# Design review: a minibinder against a ParB/Sulfiredoxin domain-containing protein

The target was a ParB/Sulfiredoxin domain-containing protein from Pseudomonas.

Target sequence: MTIDPSTATAAANAEWPDILKDNSAIAEYVCELSPYEVDAEMLEEMFHGSRARLRWVELATLILAPEESHLPSKTRQKRVDKLPISTMPPLLVCDLHLQDGYHRLRKLLKEGITHHWAYVVEDVPEPSLEVAQAPASRWDDMYNIGR

Starting binder sequence: SDEEEEDNAALLKILKEFYKALLSMLQSFAKKHPEKEKQAREAFKKLMPELYVELITFMSTDPTKEEVEAMKKKMREAGKKAQKELAEVMKELL

Co-folded model of the target and the binder:
Amino acid sequence: MTIDPSTATAAANAEWPDILKDNSAIAEYVCELSPYEVDAEMLEEMFHGSRARLRWVELATLILAPEESHLPSKTRQKRVDKLPISTMPPLLVCDLHLQDGYHRLRKLLKEGITHHWAYVVEDVPEPSLEVAQAPASRWDDMYNIGR
Amino acid sequence: SDEEEEDNAALLKILKEFYKALLSMLQSFAKKHPEKEKQAREAFKKLMPELYVELITFMSTDPTKEEVEAMKKKMREAGKKAQKELAEVMKELL
């Protein structure tokens, strides 16, 4: 049985919005998590026309660049390894490719975790139709899966 | 340390230089071919995160001066490759 402890009470208290509404929100999220001063303007342009929706994703489906699987990152990995899974920030994913959260994903996989929260990047729909947004607070619906 | 901060700043500067080059290519292409901007931007949005993720992962270590110099070289090579790849996508869109 792989029920995550959603004592995740901490995760319940550190609510993650179910949508990062635009590229600025995505850039802010990445910059907030980064220990370095990354250029927010660059990140905004990288995600131009995009937003990100919080999804419960199967980690085995995520794609890493081959070179990234070989990069040593001892100090950052040690720091991330100390984070409780219940408070671990969502990954950032686009088209199944991991955009942010490499060390977090490594810890999750090493501990046999099969699923975790991720902000999945999507294009903001053109105003050609009333496209169904996924406005649902999927966080609430899917949160009870714990370790 | 001041030396670690300077090394990180130099690496981020290289990334930003290639970001600006790629963005300039995209903006020039979109000005001439606005109907194809979305496809060109999709290529840009795939190339830039690869450079970013690799650098950010590296910067989370405590690299030696030799490792920093090797990463600078790797970033320049990757940036030139990204410019070539974006140019090829743009050529194919025409």
């Amino acid at each position: 049985m792989t029920i995550d402890p959603s004592t995740a009470t901490a995760a319940a208290n550190a609510e993650w919005p179910d949508i990062l509404k635009d590229n600025s929100a995505i850039a802010e999220y990445v910059c907030e998590l980064s220990p370095y001063e990354v250029d927010a303007e660059m990140l905004e342009e990288m995600f131009h026309g995009s937003r990100a929706r919080l999804r419960w994703v199967e980690l085995a489906t995520l794609i890493l660049a081959p070179e990234e699987s070989h990069l040593p990152s001892k100090t950052r990995q040690k720091r991330v390894d100390k984070l409780p899974i219940s408070t671990m920030p969502p990954l950032l994913v686009c088209d199944l490719h991991l955009q942010d959260g490499y060390h977090r994903l490594r810890k999750l996989l090493k501990e046999g975790i099969t699923h975790h929260w991720a902000y999945v990047v999507e294009d903001v729909p053109e105003p050609s139709l009333e496209v169904a947004q996924a406005p649902a607070s999927r966080w609430d619906d899917m949160y009870n899966i714990g370790r | 340390s001041d030396e670690e901060e300077e090394d990180n700043a130099a690496l981020l500067k290289i990334l930003k230089e290639f970001y600006k080059a790629l963005l300039s290519m995209l903006q020039s292409f979109a000005k001439k071919h606005p109907e194809k901007e979305k496809q060109a931007r999709e290529a840009f949005k795939k190339l830039m995160p690869e450079l970013y993720v690799e650098l950010i992962t590296f910067m989370s270590t405590d690299p030696t001066k030799e490792e920093v110099e090797a990463m600078k070289k790797k970033m320049r090579e990757a940036g030139k490759k990204a410019q070539k790849e974006l140019a090829e996508v743009m050529k194919e869109l025409l």

All structures and binding outcomes here were predicted by computer, and none was measured.

## Round 1: V53D

Computationally, the binder carrying V53D bound far less favorably than the starting design, which remained the template. In the binder's second helix, V53 had rested against target Q99, whereas the aspartate variant could not be placed reliably on the target. The mutation probably put a charge where it would lose water without finding a partner to compensate.

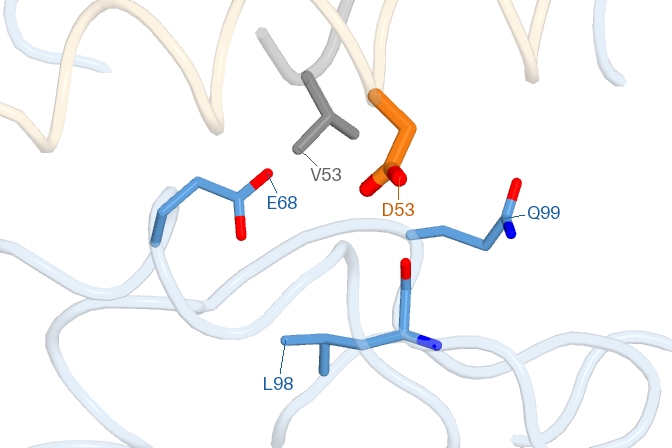
Close-up of V53D with target E68, L98 and Q99, showing the old side chain in gray, the new one in orange and the target's residues in blue. Dashes in these pictures mark polar contacts in a single prediction; the description keeps to bonds found in a majority of the models.

## Round 2: F58H

F58H made the binder much less sticky toward the target in the prediction. F58, in helix 2, had no consistent target contact, yet histidine left the binding arrangement uncertain, so the contacts did not explain the loss. The more hydrophobic phenylalanine may have supported the binder's own fold.

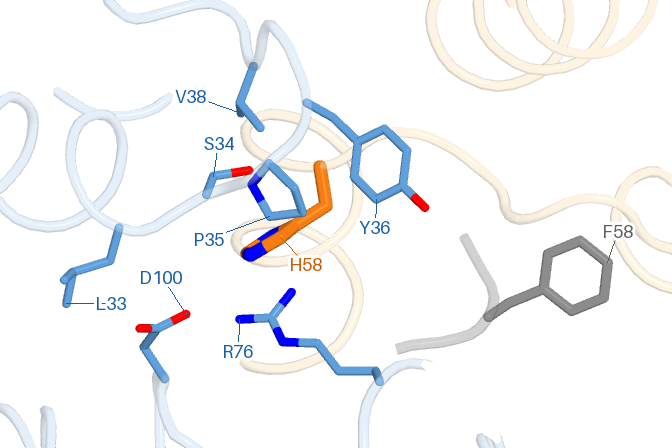
Close-up of F58H, with the variant laid onto the earlier design's pose, showing target residues including Y36, V38, R76 and D100.

## Round 3: Y52I

Compared with the template, the binder carrying Y52I showed a large loss of predicted affinity. Y52 had reached from helix 2 to target L43 and M46, and no dependable complex emerged with isoleucine. Hydrophobicity alone seemed insufficient: a shorter, branched side chain probably could not cover these two residues as the broad aromatic ring had.

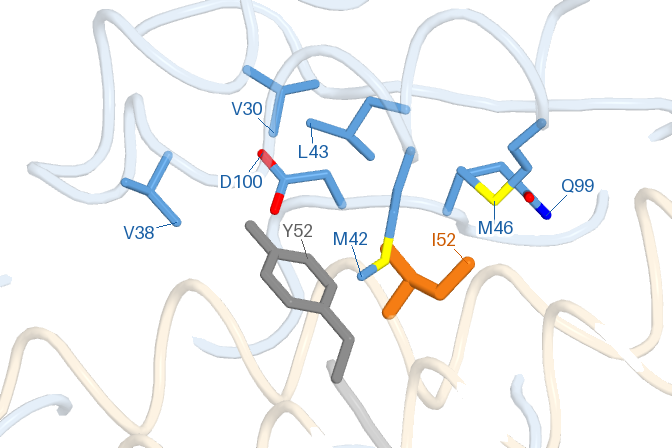
Close-up of Y52I with target residues including V38, M42, L43 and M46.

## Round 4: K80E

The computed verdict on K80E was that it stabilized binding, and this variant became the template. Neither lysine nor glutamate at this helix 3 position made steady contact with the target. Elsewhere, binder loop residue D62 gained a hydrogen bond to the backbone of target K74. The benefit was presumably indirect, perhaps because the charge reversal shifted helix 3 and the loop before it.

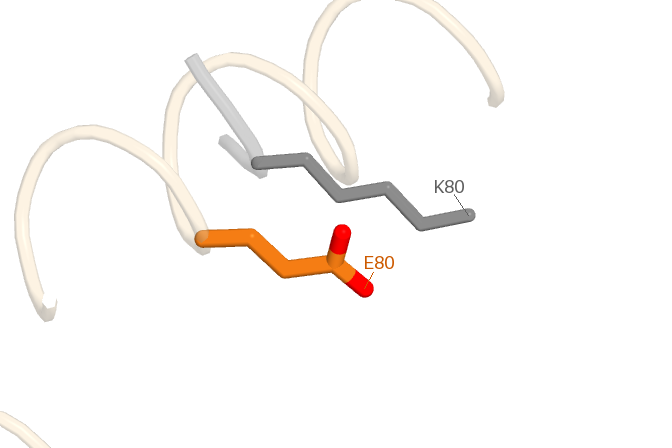
Close-up of K80E, with no target residue near enough to be drawn.

## Round 5: F44Y

The F44Y variant was predicted to bind less favorably than the template and was set aside. F44, in helix 2, had lain against target E45, while the tyrosine version had no well-defined placement. Tyrosine adds only a hydroxyl, which suggested that the space around the ring tip was too tight or too nonpolar for it, despite the charged target residue nearby.

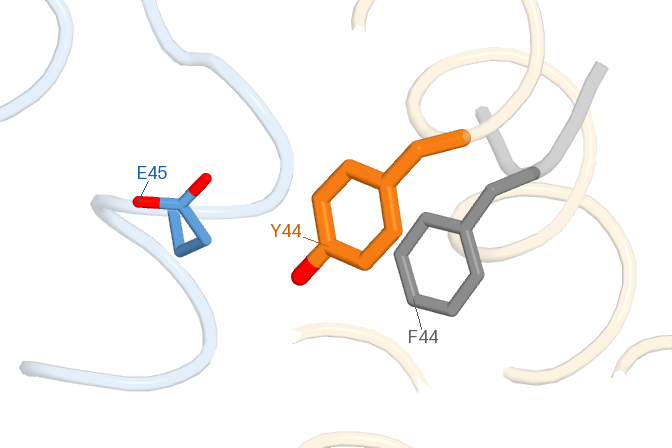
Close-up of F44Y with target E45.

## Round 6: T61Y

As modelled, T61Y left the binder far less sticky toward the target. T61, in the loop after helix 2, had nestled against target H70 and L71. With tyrosine, the complex was too uncertain for contacts to be assigned. A compact threonine plausibly fitted where the two loops met, leaving little room for a large ring.

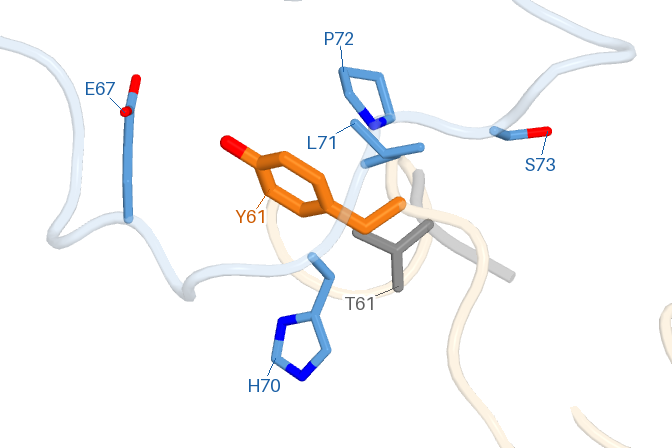
Close-up of T61Y with target E67, H70, L71, P72 and S73.

## Round 7: T57A

Relative to the template, T57A brought a loss of predicted affinity. T57, in helix 2, had packed against target A65, whereas alanine only grazed target A65, E67 and Y102. Binder L23 also lost its contact with target E45, and binder K45 its salt bridge to target D123.

Binder N8 gained contact with target Y36, and the backbone of binder M59 formed a hydrogen bond to target R76, but these did not make up the difference. Shortening the side chain may have removed a support and let the binder settle differently.

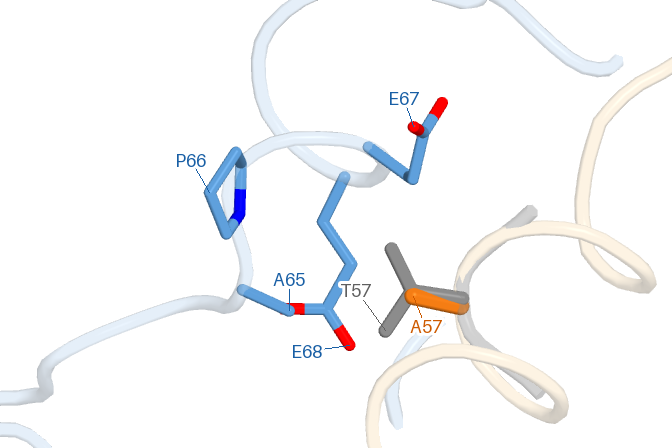
Close-up of T57A with target A65, P66, E67 and E68.

## Round 8: K45N

K45N was computed to be strongly destabilizing for binding. From helix 2, K45 had formed hydrogen bonds to target S50 and the backbone of target H48, along with a salt bridge to target D123. The variant gave no trustworthy bound structure. Asparagine can donate hydrogen bonds, but it probably lacked the reach and positive charge that this site rewarded.

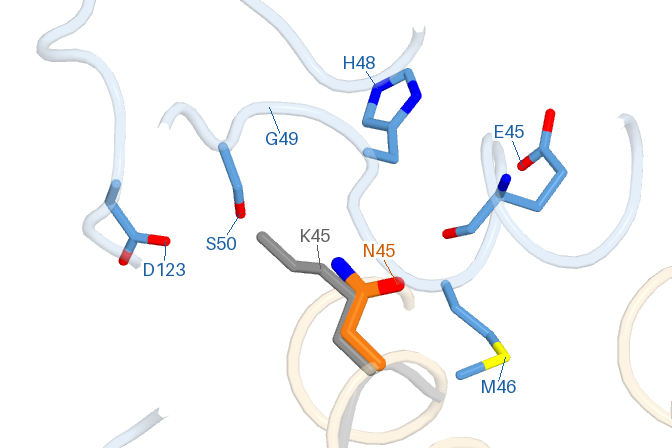
Close-up of K45N, with the variant laid onto the earlier design's pose, showing target residues including H48, S50 and D123.

## Round 9: V53I

Computationally, the binder carrying V53I bound much less favorably than the template. Binder V53 had sat against target Q99, and one extra methylene group was enough to leave the docking unresolved. Since both aspartate and isoleucine fared badly, charge could not be the whole explanation at this position. The site appeared to need valine's particular size and shape as well as its nonpolar surface.

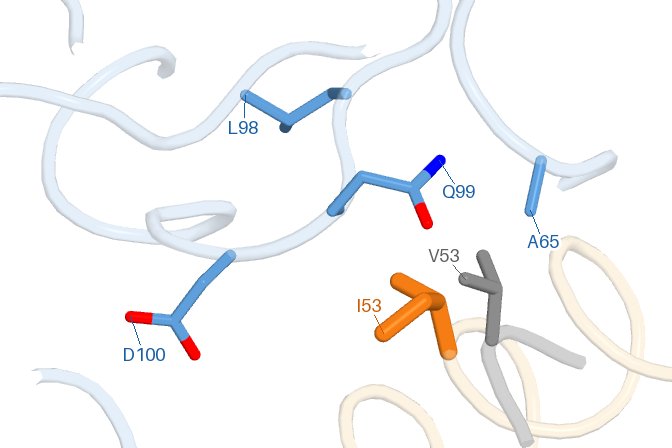
Close-up of V53I, with the variant laid onto the earlier design's pose, showing target A65, L98, Q99 and D100.

## Round 10: K16I

K16I greatly weakened the binder's predicted hold on the target. K16, in helix 1, had made a salt bridge with target D39, and the isoleucine variant found no reliable position. The likely cost was the loss of that charge pair, with a short hydrophobic side chain left facing an acidic loop.

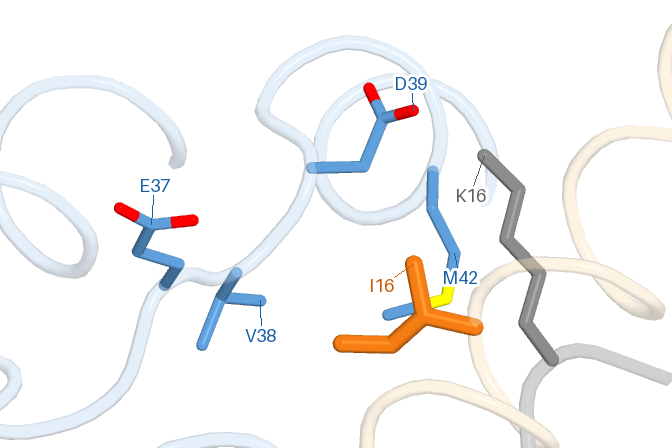
Close-up of K16I with target E37, V38, D39 and M42.

## Round 11: E54R

In comparison with the template, the binder carrying E54R showed a gain in predicted affinity. E54, in helix 2, had made no lasting target contact, but arginine lay against target E67 and formed a salt bridge with it. Replacing a negative side chain with a long positive one probably turned an unhelpful neighbor into a partner. E54R joined K80E in the template.

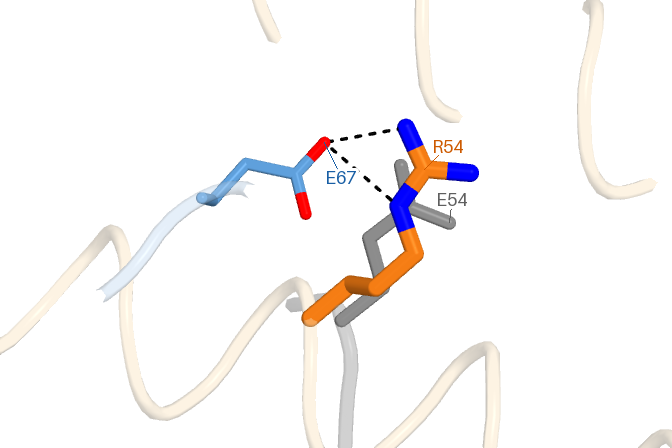
Close-up of E54R with target E67.

## Round 12: S60T

For S60T, the predicted verdict was a large destabilization of binding. At the end of helix 2, S60 had used its backbone to form hydrogen bonds with target Y36 and the backbone of target S73. Threonine kept a hydroxyl, yet yielded no convincing complex. Backbone bonds require a close approach, which the added methyl group may have obstructed.

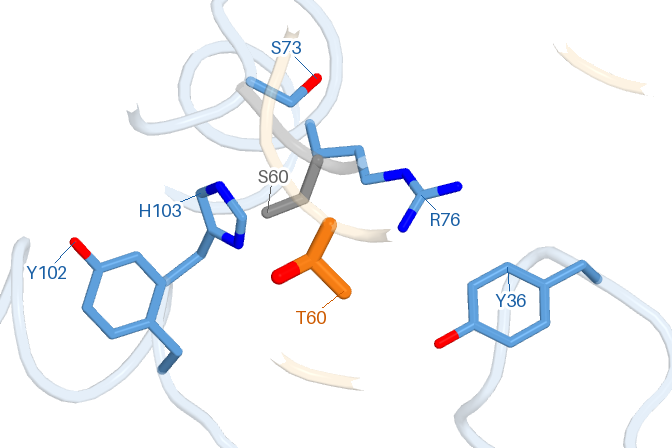
Close-up of S60T with target Y36, S73, R76, Y102 and H103.

## Round 13: K45F

The binder carrying K45F was modelled as binding far less favorably than the template. Binder K45 had linked helix 2 to target H48, S50 and D123, and with phenylalanine the binder's placement became uncertain. The ring offered bulk but could form neither the hydrogen bonds nor the salt bridge. Together with K45N, this suggested that neither polarity nor size alone could replace a long, flexible, positive side chain.

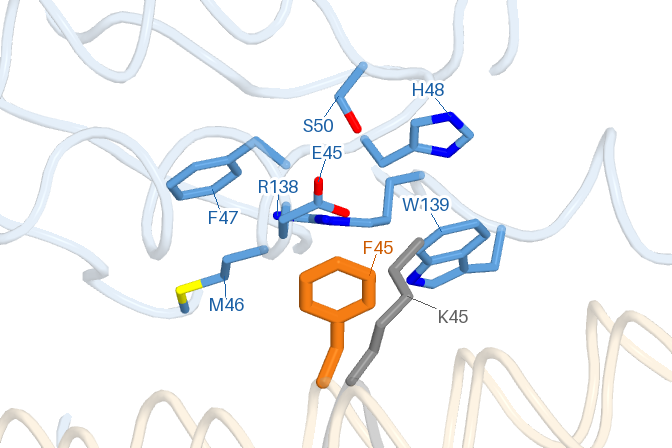
Close-up of K45F with target residues including M46, H48, S50 and D123.

## Round 14: S60R

In the prediction, S60R rendered the binder much less sticky toward the target. The backbone bonds from binder S60 to target Y36 and S73 gave way to an ill-defined complex. Arginine and threonine differ greatly in chemistry, but both are larger than serine, so crowding at the end of helix 2 was the simplest reading of both results.

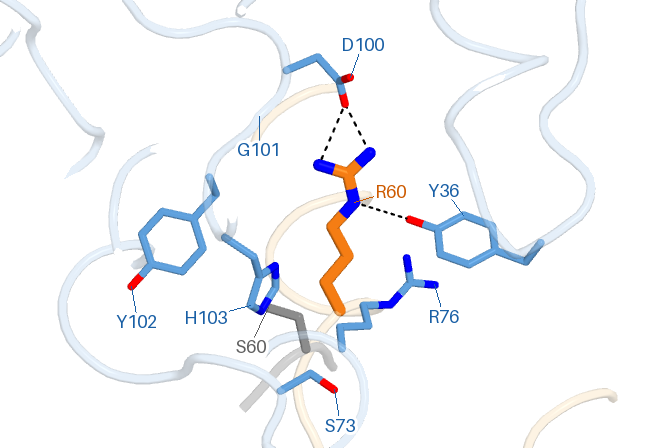
Close-up of S60R with target residues including Y36, S73, R76, Y102 and H103.

## Round 15: R54Y

Set against the template, R54Y showed a steep drop in computed affinity. R54, in helix 2, had both packed against target E67 and paired with its charge, while the tyrosine variant could not be docked with any certainty. With arginine outperforming both glutamate and tyrosine, positive charge seemed to matter more here than simply presenting a large side chain.

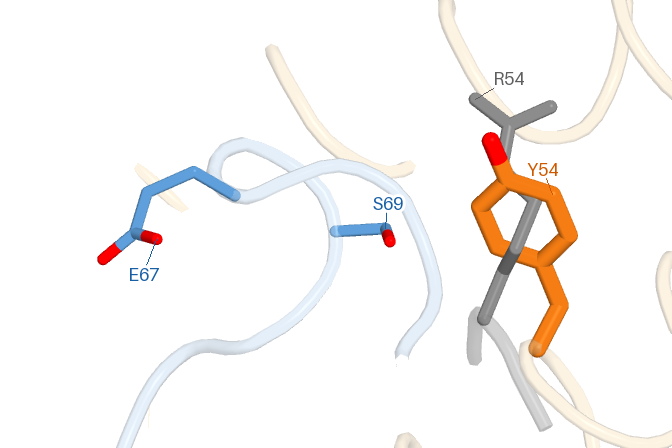
Close-up of R54Y with target E67 and S69.

## Round 16: P49K

P49K was predicted to be stabilizing for binding and was carried forward. P49, within helix 2, had touched only target M46, whereas lysine lay against target M46, F47 and C94. Binder K45 also gained packing against target M46, as did binder T57 against target A65.

No salt bridge appeared for the new lysine, so its long hydrocarbon stem may have mattered more than its charge. Removing proline, which interrupts a helix's backbone hydrogen bonding, may also have seated helix 2 better. This mutation alone could not separate the two effects.

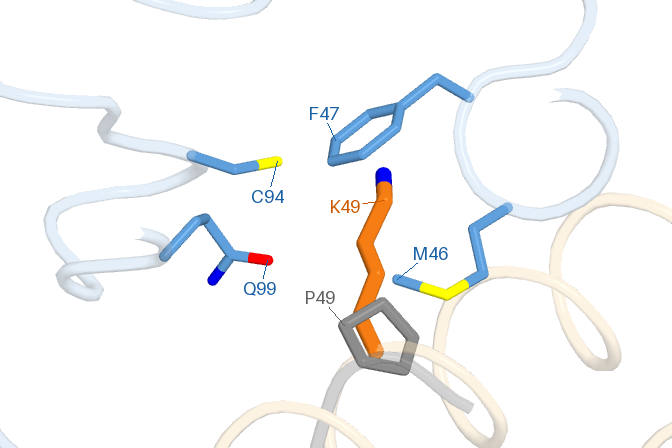
Close-up of P49K with target M46, F47, C94 and Q99.

## The resulting design

The best design combined P49K, E54R and K80E. It was predicted to bind far better than the starting design, with a confidently modelled interface.

Final binder sequence: SDEEEEDNAALLKILKEFYKALLSMLQSFAKKHPEKEKQAREAFKKLMKELYVRLITFMSTDPTKEEVEAMKKKMREAGEKAQKELAEVMKELL

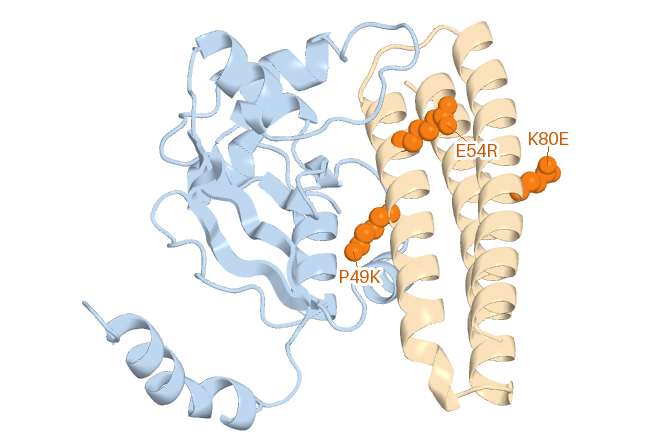
The whole final complex, with the target in pale blue, the binder in pale orange and the side chains changed by P49K, E54R and K80E as orange spheres.

## What this target wants from a binder

The predictions favored a hydrophobic center around target M42 and M46, covered by binder L15, Y19, M48, Y52 and K49. Tyrosine was preferred to isoleucine at binder position 52, lysine to proline at 49, and phenylalanine to tyrosine at 44, beside target E45.

Around that center, they favored long positive side chains: binder K16 facing target D39, binder R41 facing target E45, and binder R54 facing target E67. Binder K45 tolerated neither replacement tried. In the final complex it kept its bond to the backbone of target H48, though its salt bridge to target D123 was no longer evident. Away from the interface, glutamate was preferred to lysine at binder position 80, for reasons that remained unclear.

Along the end of helix 2 and the following loop, the predictions favored compact side chains that fitted closely. These were binder V53 against target Q99, binder T57 against target A65, binder S60 among target Y36, S73, Y102 and H103, and binder T61 against target H70. Binder F58, which also met target H70 in the final complex, was preferred to histidine when tested in the starting design.

On these predictions, the changes to avoid in the binder were added bulk at 53, 60 or 61, a negative charge at 53, trimming 57 to alanine, loss of the ring at 52, more polar rings at 44 or 58, and removal of the positive side chains at 16, 45 or 54.